# Mutating a minibinder against prephenate dehydrogenase

Our target is prephenate dehydrogenase.

Target sequence: MQAIIEKLNENLKVVYRQALDADKKLDELQQQGHGKFASLFTKDAGFGFEAKRFKPYVLDVAADVDALSKSEQLDEEQLKKTVFKLQQLLQLLATFK

Starting binder: NEEEEEEEERSKRVLRARLKKLKKQKEKAMSALESEDEDEEEIEEFIQLYDSLMEIVRMILSL

Predicted structure:
């Protein structure tokens, strides 16, 4: 369990930097004045909210990982959900470039 | 209990599908690395993230 948490935290450090860079690109696109952005994810992704930037989603995953690291019991279902959310973040960040 | 065993089997099938998708995403990133239009350093970071996440999924499957 702790090895998984360590890997998730290392991933989140990199993903957070990538999200800030992507959000800057989104800010630039919005300044160029076309359209509204759709939310990055629907609620099917498991986040429980909708946002038009990456940073809120990364912080949500980070909160999930923090909760997992502080739990005395392994919450396997929450862990699987957290991994799924991170996978979706990576997929969108990769296609956003 | 059979209900718990069936749910475990479905969860494992989902995890294996996610592993397969991550492998495809890694392969796409490796192909993009050969394209000189992309930032190689950023692409390498995605490849490392895909590898790390694949390992996490494998560890969960071993639970």
């Amino acid at each position: 369990m702790q090895a998984i948490i360590e890997k998730l935290n290392e991933n989140l450090k990199v993903v957070y930097r990538q999200a800030l860079d992507a959000d800057k690109k989104l800010d630039e696109l919005q300044q160029q004045g076309h359209g509204k952005f759709a939310s990055l994810f629907t609620k099917d992704a498991g986040f429980g909210f909708e946002a038009k930037r990456f940073k809120p989603y990364v912080l949500d995953v980070a909160a999930d990982v923090d909760a997992l690291s502080k739990s005395e019991q392994l919450d396997e279902e929450q862990l699987k959900k957290t991994v799924f959310k991170l996978q979706q973040l990576l997929q969108l960040l990769a296609t956003f470039k | 209990n059979e209900e718990e065993e069936e749910e475990e089997e479905r969860s494992k099938r989902v995890l294996r599908a996610r592993l397969k998708k991550l492998k495809k995403q890694k392969e796409k990133a490796m192909s993009a690395l050969e394209s000189e239009d992309e930032d190689e350093e950023e692409i390498e970071e995605f490849i490392q993230l895909y590898d790390s996440l694949m390992e996490i999924v494998r560890m969960i499957l071993s639970l």

Every structure here is a model, and every verdict on binding is computed from it rather than measured.

## I56V

We begin with I56V, and predicted affinity is essentially unchanged. Valine is one carbon smaller than the binder's Ile56, yet still reaches the target's Lys7 and Leu8, so that carbon seems dispensable. The starting design remains our incumbent, the best so far.

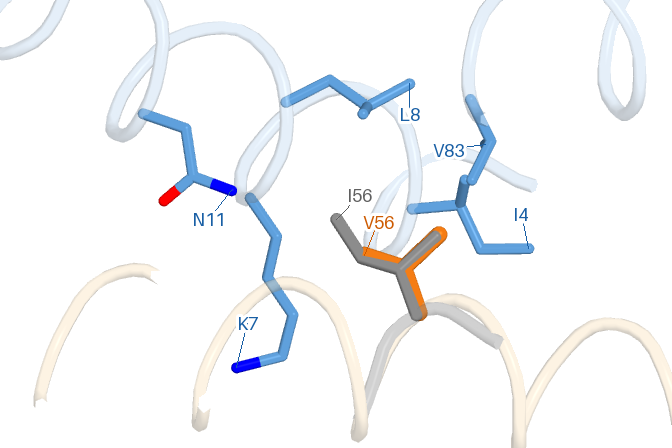
I56V near target Lys7 and Leu8, with the old side chain gray, the new one orange and target residues blue. Each close-up shows one of several predicted models, with close polar atoms joined by dashes; a bond that most other predictions lack is treated as absent in the text.

## F46H/I56Q

F46H/I56Q scores far below the incumbent. Binder Phe46 lay against target Gln18, Leu93 and Ala94, and Ile56 against Lys7 and Leu8. Making both more polar plausibly weakens two hydrophobic patches, but the mutant cannot be placed reliably, so we cannot inspect its contacts.

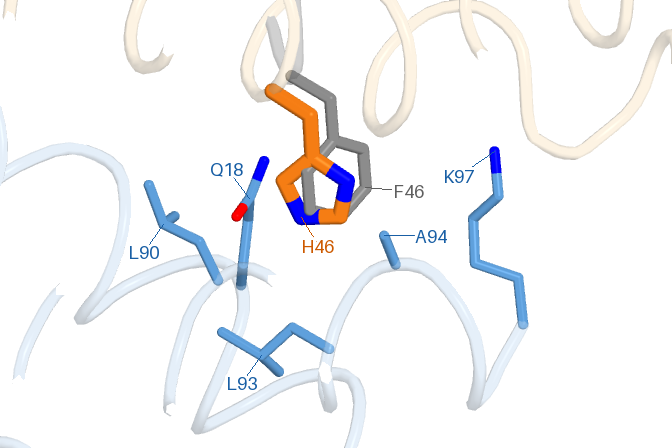
F46H laid onto the earlier pose, near target Gln18, Leu93 and Ala94.

## F46M/L49Q/L53E

With F46M/L49Q/L53E, predicted affinity is far lower, and the pose is again uncertain. Binder Leu49 covered target Asn11, Val14, Val15 and Leu90, while Leu53 met Leu86 and Gln87. Burying an amide and a charge there is probably costly, though we cannot separate the three mutations.

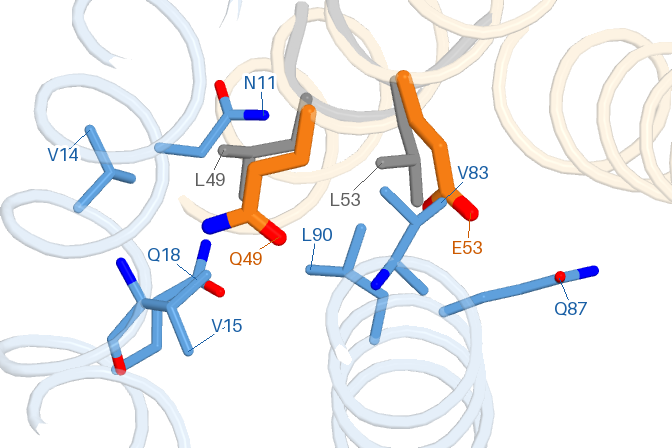
L49Q and L53E laid onto the earlier pose, near target Val14, Val15, Gln87 and Leu90.

## K21S/Y50F

K21S/Y50F is a better predicted binder and becomes the incumbent. On the first helix, Ser21 hydrogen-bonds to target Gln87, where lysine reached Gln91. On the second, Phe50 keeps target Leu90 and adds Ala94. Shedding the hydroxyl may suit that nonpolar surface, but either mutation could be responsible.

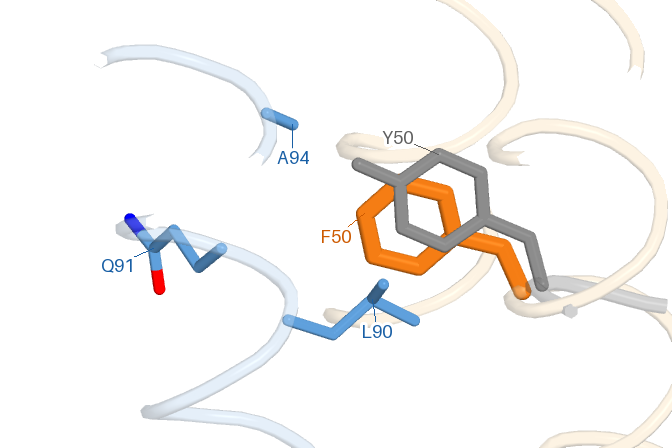
Y50F beside target Leu90, Gln91 and Ala94.

## L22I/I60M

Next comes L22I/I60M, which scores above the incumbent, so we keep both mutations. Binder Ile22 touches target Gln87, just as leucine did. Met60 retains target Leu79 and Lys80 and extends to Val83, perhaps because a longer, flexible chain follows that surface more closely.

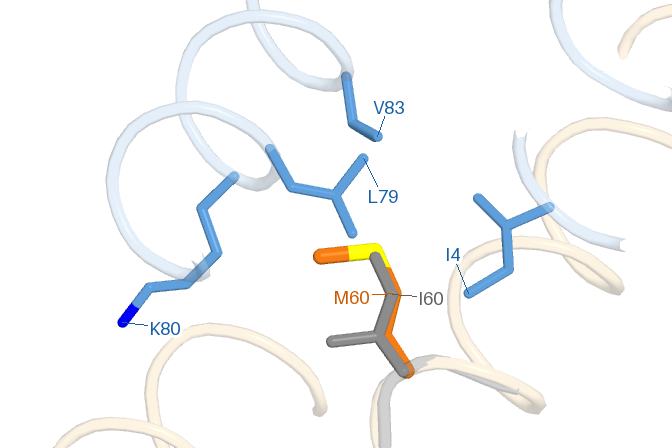
I60M among target Leu79, Lys80 and Val83.

## R18S/L63V

For R18S/L63V, predicted affinity is lower. Binder Arg18 both hydrogen-bonded to target Gln87 and rested against Phe84; serine preserves only the bond. The terminal Leu63 merely grazed the target, and valine makes no lasting contact. Uncovering Phe84 looks the likelier cost.

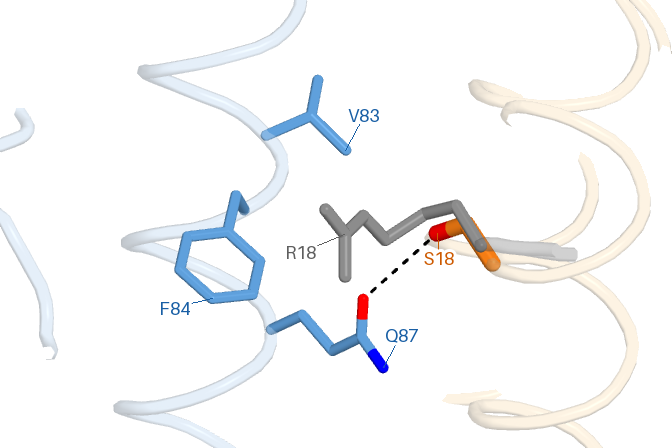
R18S beside target Val83, Phe84 and Gln87.

## Q25D

Q25D alone gives a better predicted binder, our new incumbent. The binder's hydrogen bond moves from target Gln91 to Gln87, whose amide can donate to the carboxylate, while contact with Gln91 persists. Elsewhere, binder Leu33, Glu38 and Leu53 gain contacts with target Ala94, Lys97 and Leu90, respectively, although Met60 loses Val83. The benefit may therefore include a small resettling of the interface.

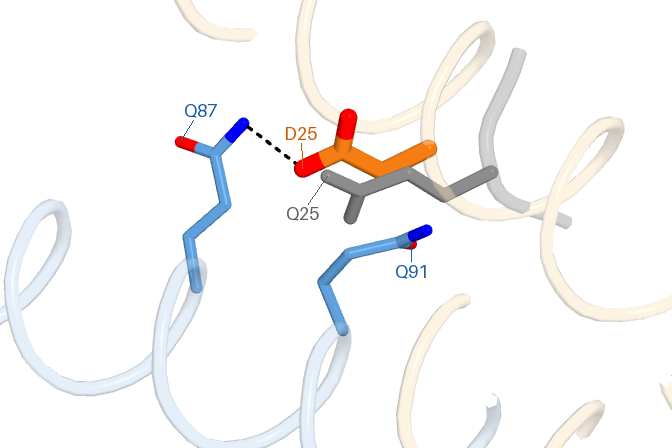
Q25D beside target Gln87 and Gln91.

## S52N/M59L

S52N/M59L scores about level with the incumbent, which stays. Binder Asn52 hydrogen-bonds to target Asn11 as serine did, and Leu59 covers target Ala3, Ile4 and Lys7 as methionine did. Each replacement apparently does the same job.

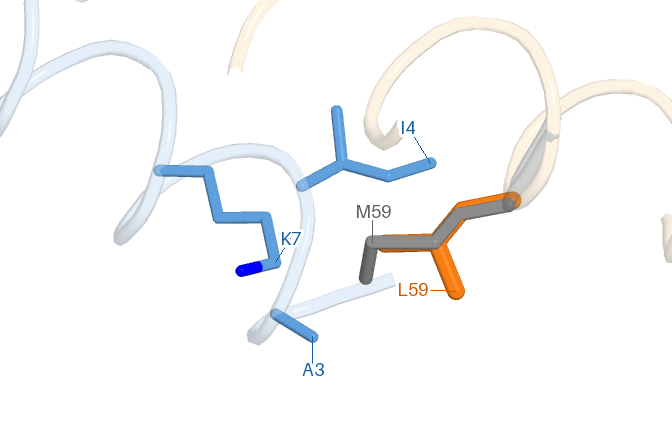
M59L against target Ala3, Ile4 and Lys7.

## L33D/F46V

L33D/F46V is a far poorer predicted binder, with no dependable pose. Binder Leu33 and Phe46 both touched target Ala94. Putting a charge beside that methyl group while shrinking the neighboring ring could undo this end of the interface, but that is inference.

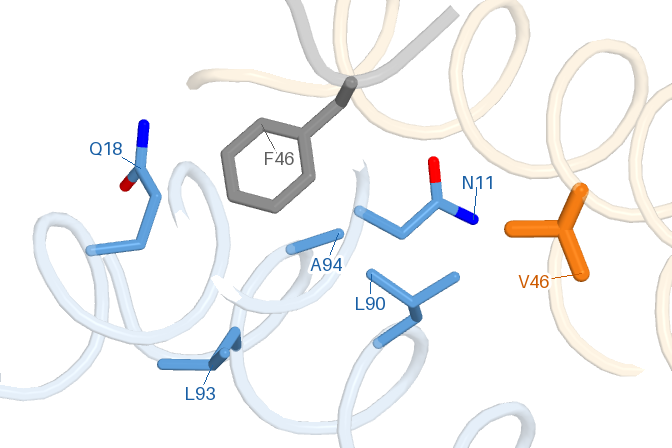
F46V laid onto the earlier pose, near target Gln18, Leu93 and Ala94.

## D25N/I56L/L63Y

The mutant D25N/I56L/L63Y scores below the incumbent. Binder Asn25 keeps the bond to target Gln87 but loses Gln91. Leu56 and Tyr63 both touch target Ile4, and the tyrosine bonds to Met1's backbone. Meanwhile, binder Leu33, Leu49 and Leu53 lose target Ala94, Val15 and Leu90, respectively. Gains at the edge apparently fail to repay those hydrophobic losses.

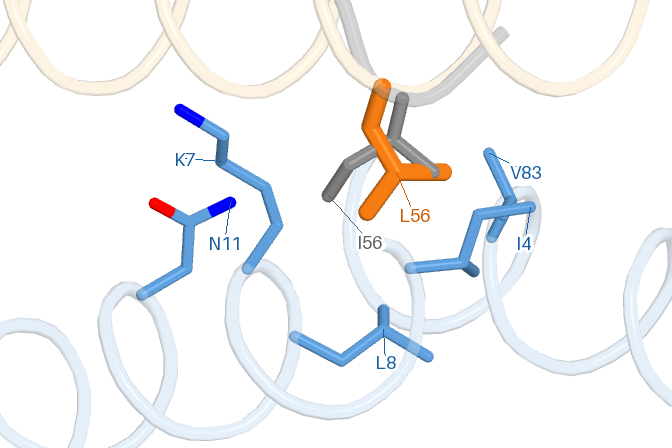
I56L near target Ile4, Lys7 and Leu8.

## A29Q/F50M/I56V

Predicted affinity is far lower for A29Q/F50M/I56V. Binder Gln29 now meets target Ala94, but Met50 gives up Leu90 and only brushes Ala94; binder Leu53 also loses Leu90. Val56 holds its contacts and was tolerated alone, so suspicion falls on the other two mutations.

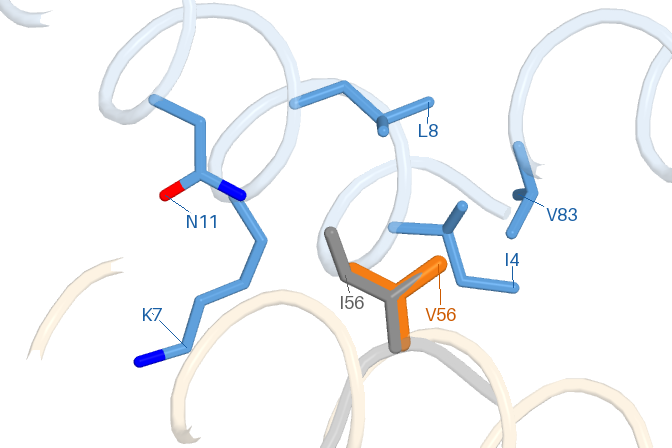
I56V near target Lys7, Leu8 and Val83.

## D37G/E38I/M59L

D37G/E38I/M59L has higher predicted affinity and takes over as incumbent. In the binder's loop, position 37 stays clear of the target, while Ile38 replaces glutamate against target Lys97, which binder Leu33 and Phe46 now also touch. Leu59 keeps target Ile4 and Lys7 but drops Ala3. Glycine may ease the turn, and isoleucine may suit lysine's hydrocarbon stem; neither is tested alone.

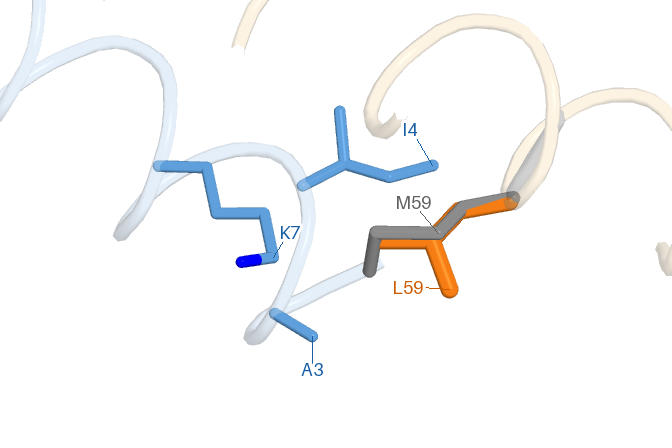
M59L beside target Ala3, Ile4 and Lys7.

## E42Q/F46W/M60I

E42Q/F46W/M60I gives a poorer predicted binder. Neutralizing binder Glu42 removes its salt bridge to target Lys97. Trp46 gains target Leu90 but leaves Lys97, as do binder Leu33 and Ile38, and Ile60 loses target Lys80. Disruption around Lys97 is one plausible explanation.

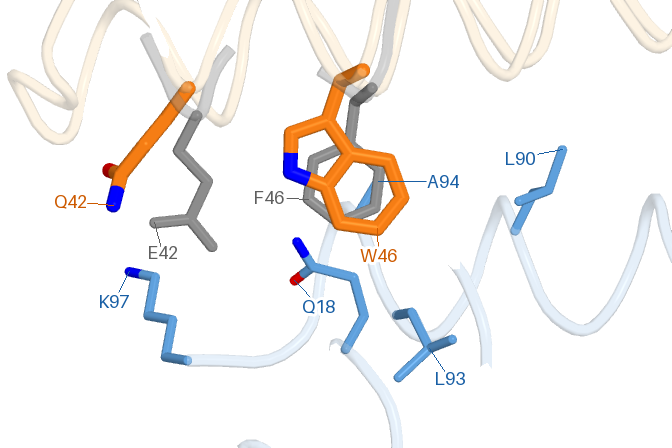
F46W and E42Q near target Leu90, Leu93, Ala94 and Lys97.

## F46N

With F46N, predicted affinity is about the same, and the incumbent stands. The ring's contacts with target Leu93, Ala94 and Lys97 disappear, but asparagine hydrogen-bonds to Gln18, and binder Ser52 bonds to target Asn11. Those bonds may compensate. We therefore cannot assume that losing Phe46 explains the earlier drops, which all involved other mutations.

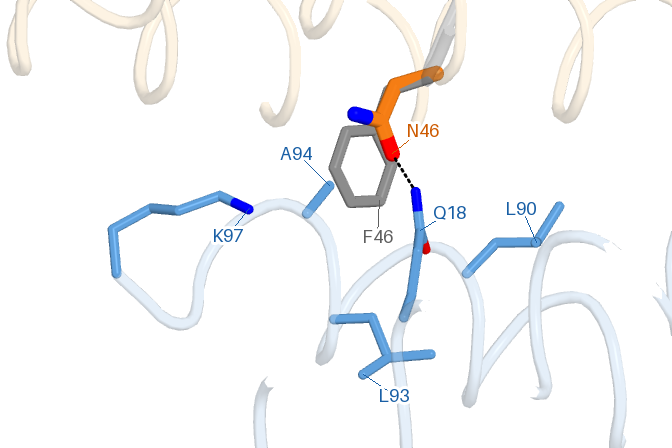
F46N near target Gln18, Leu93 and Ala94.

## I22L

I22L, a reversion, scores below the incumbent. Either side chain touches target Gln87, so the local contact explains little. Binder Leu53 does lose target Leu90, hinting that isoleucine's branching helps seat the helices. This also suggests L22I contributed to the earlier gain.

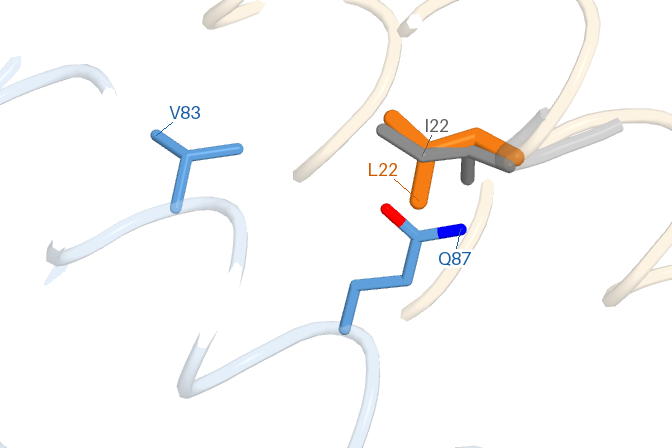
I22L beside target Val83 and Gln87.

## S11H/F50M

S11H/F50M is a far poorer predicted binder. Binder Ser11 hydrogen-bonded to target Glu76 and Lys80; histidine keeps only Lys80. Met50 still touches target Leu90, while binder Phe46 loses Lys97. Both mutants carrying F50M fall steeply, suggesting that the ring matters, although neither isolates it.

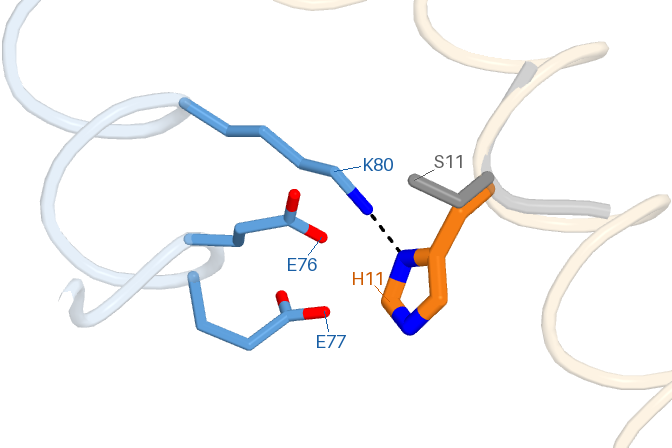
S11H near target Glu76, Glu77 and Lys80.

## What this target wants

The best design is the incumbent established by D37G/E38I/M59L, which also carries K21S/Y50F, L22I/I60M and Q25D. Its interface is confidently modeled, and its predicted affinity is far higher than the starting binder's.

Final binder: NEEEEEEEERSKRVLRARLKSIKKDKEKAMSALESEGIDEEEIEEFIQLFDSLMEIVRLMLSL

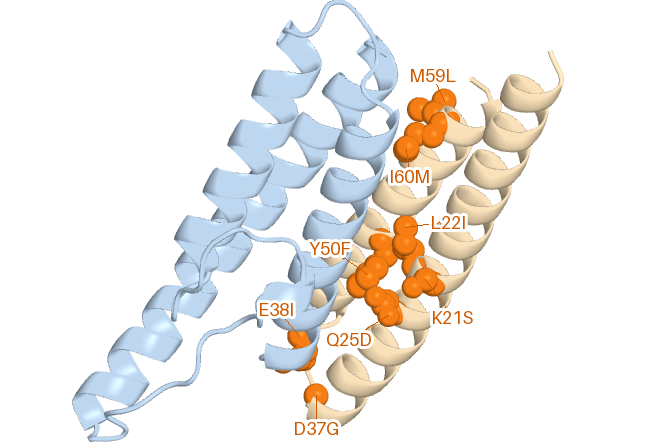
The final complex, with the target pale blue, the binder pale orange and side chains that differ from the start as orange spheres.

The predictions favor a hydrophobic face on the binder's second helix: Leu49, Phe50 and Leu53 around target Leu90, with Ile56, Leu59 and Met60 continuing toward target Leu8, Ile4 and Leu79. Position 56 tolerates valine, and position 46 accepts either phenylalanine or a hydrogen-bonding asparagine.

On the first helix, they favor Arg18, Ser21 and especially Asp25 bonding to target Gln87, with Ile22 alongside and a small Ser11 bridging target Glu76 and Lys80. Around target Lys97, they favor nonpolar Leu33 and Ile38 together with Glu42's negative charge.

They disfavor leucine at binder position 22 and, on the weaker evidence of combined mutations, methionine at 50, a shortened side chain at 18, and polar or charged replacements at 33, 49, 53 and 56.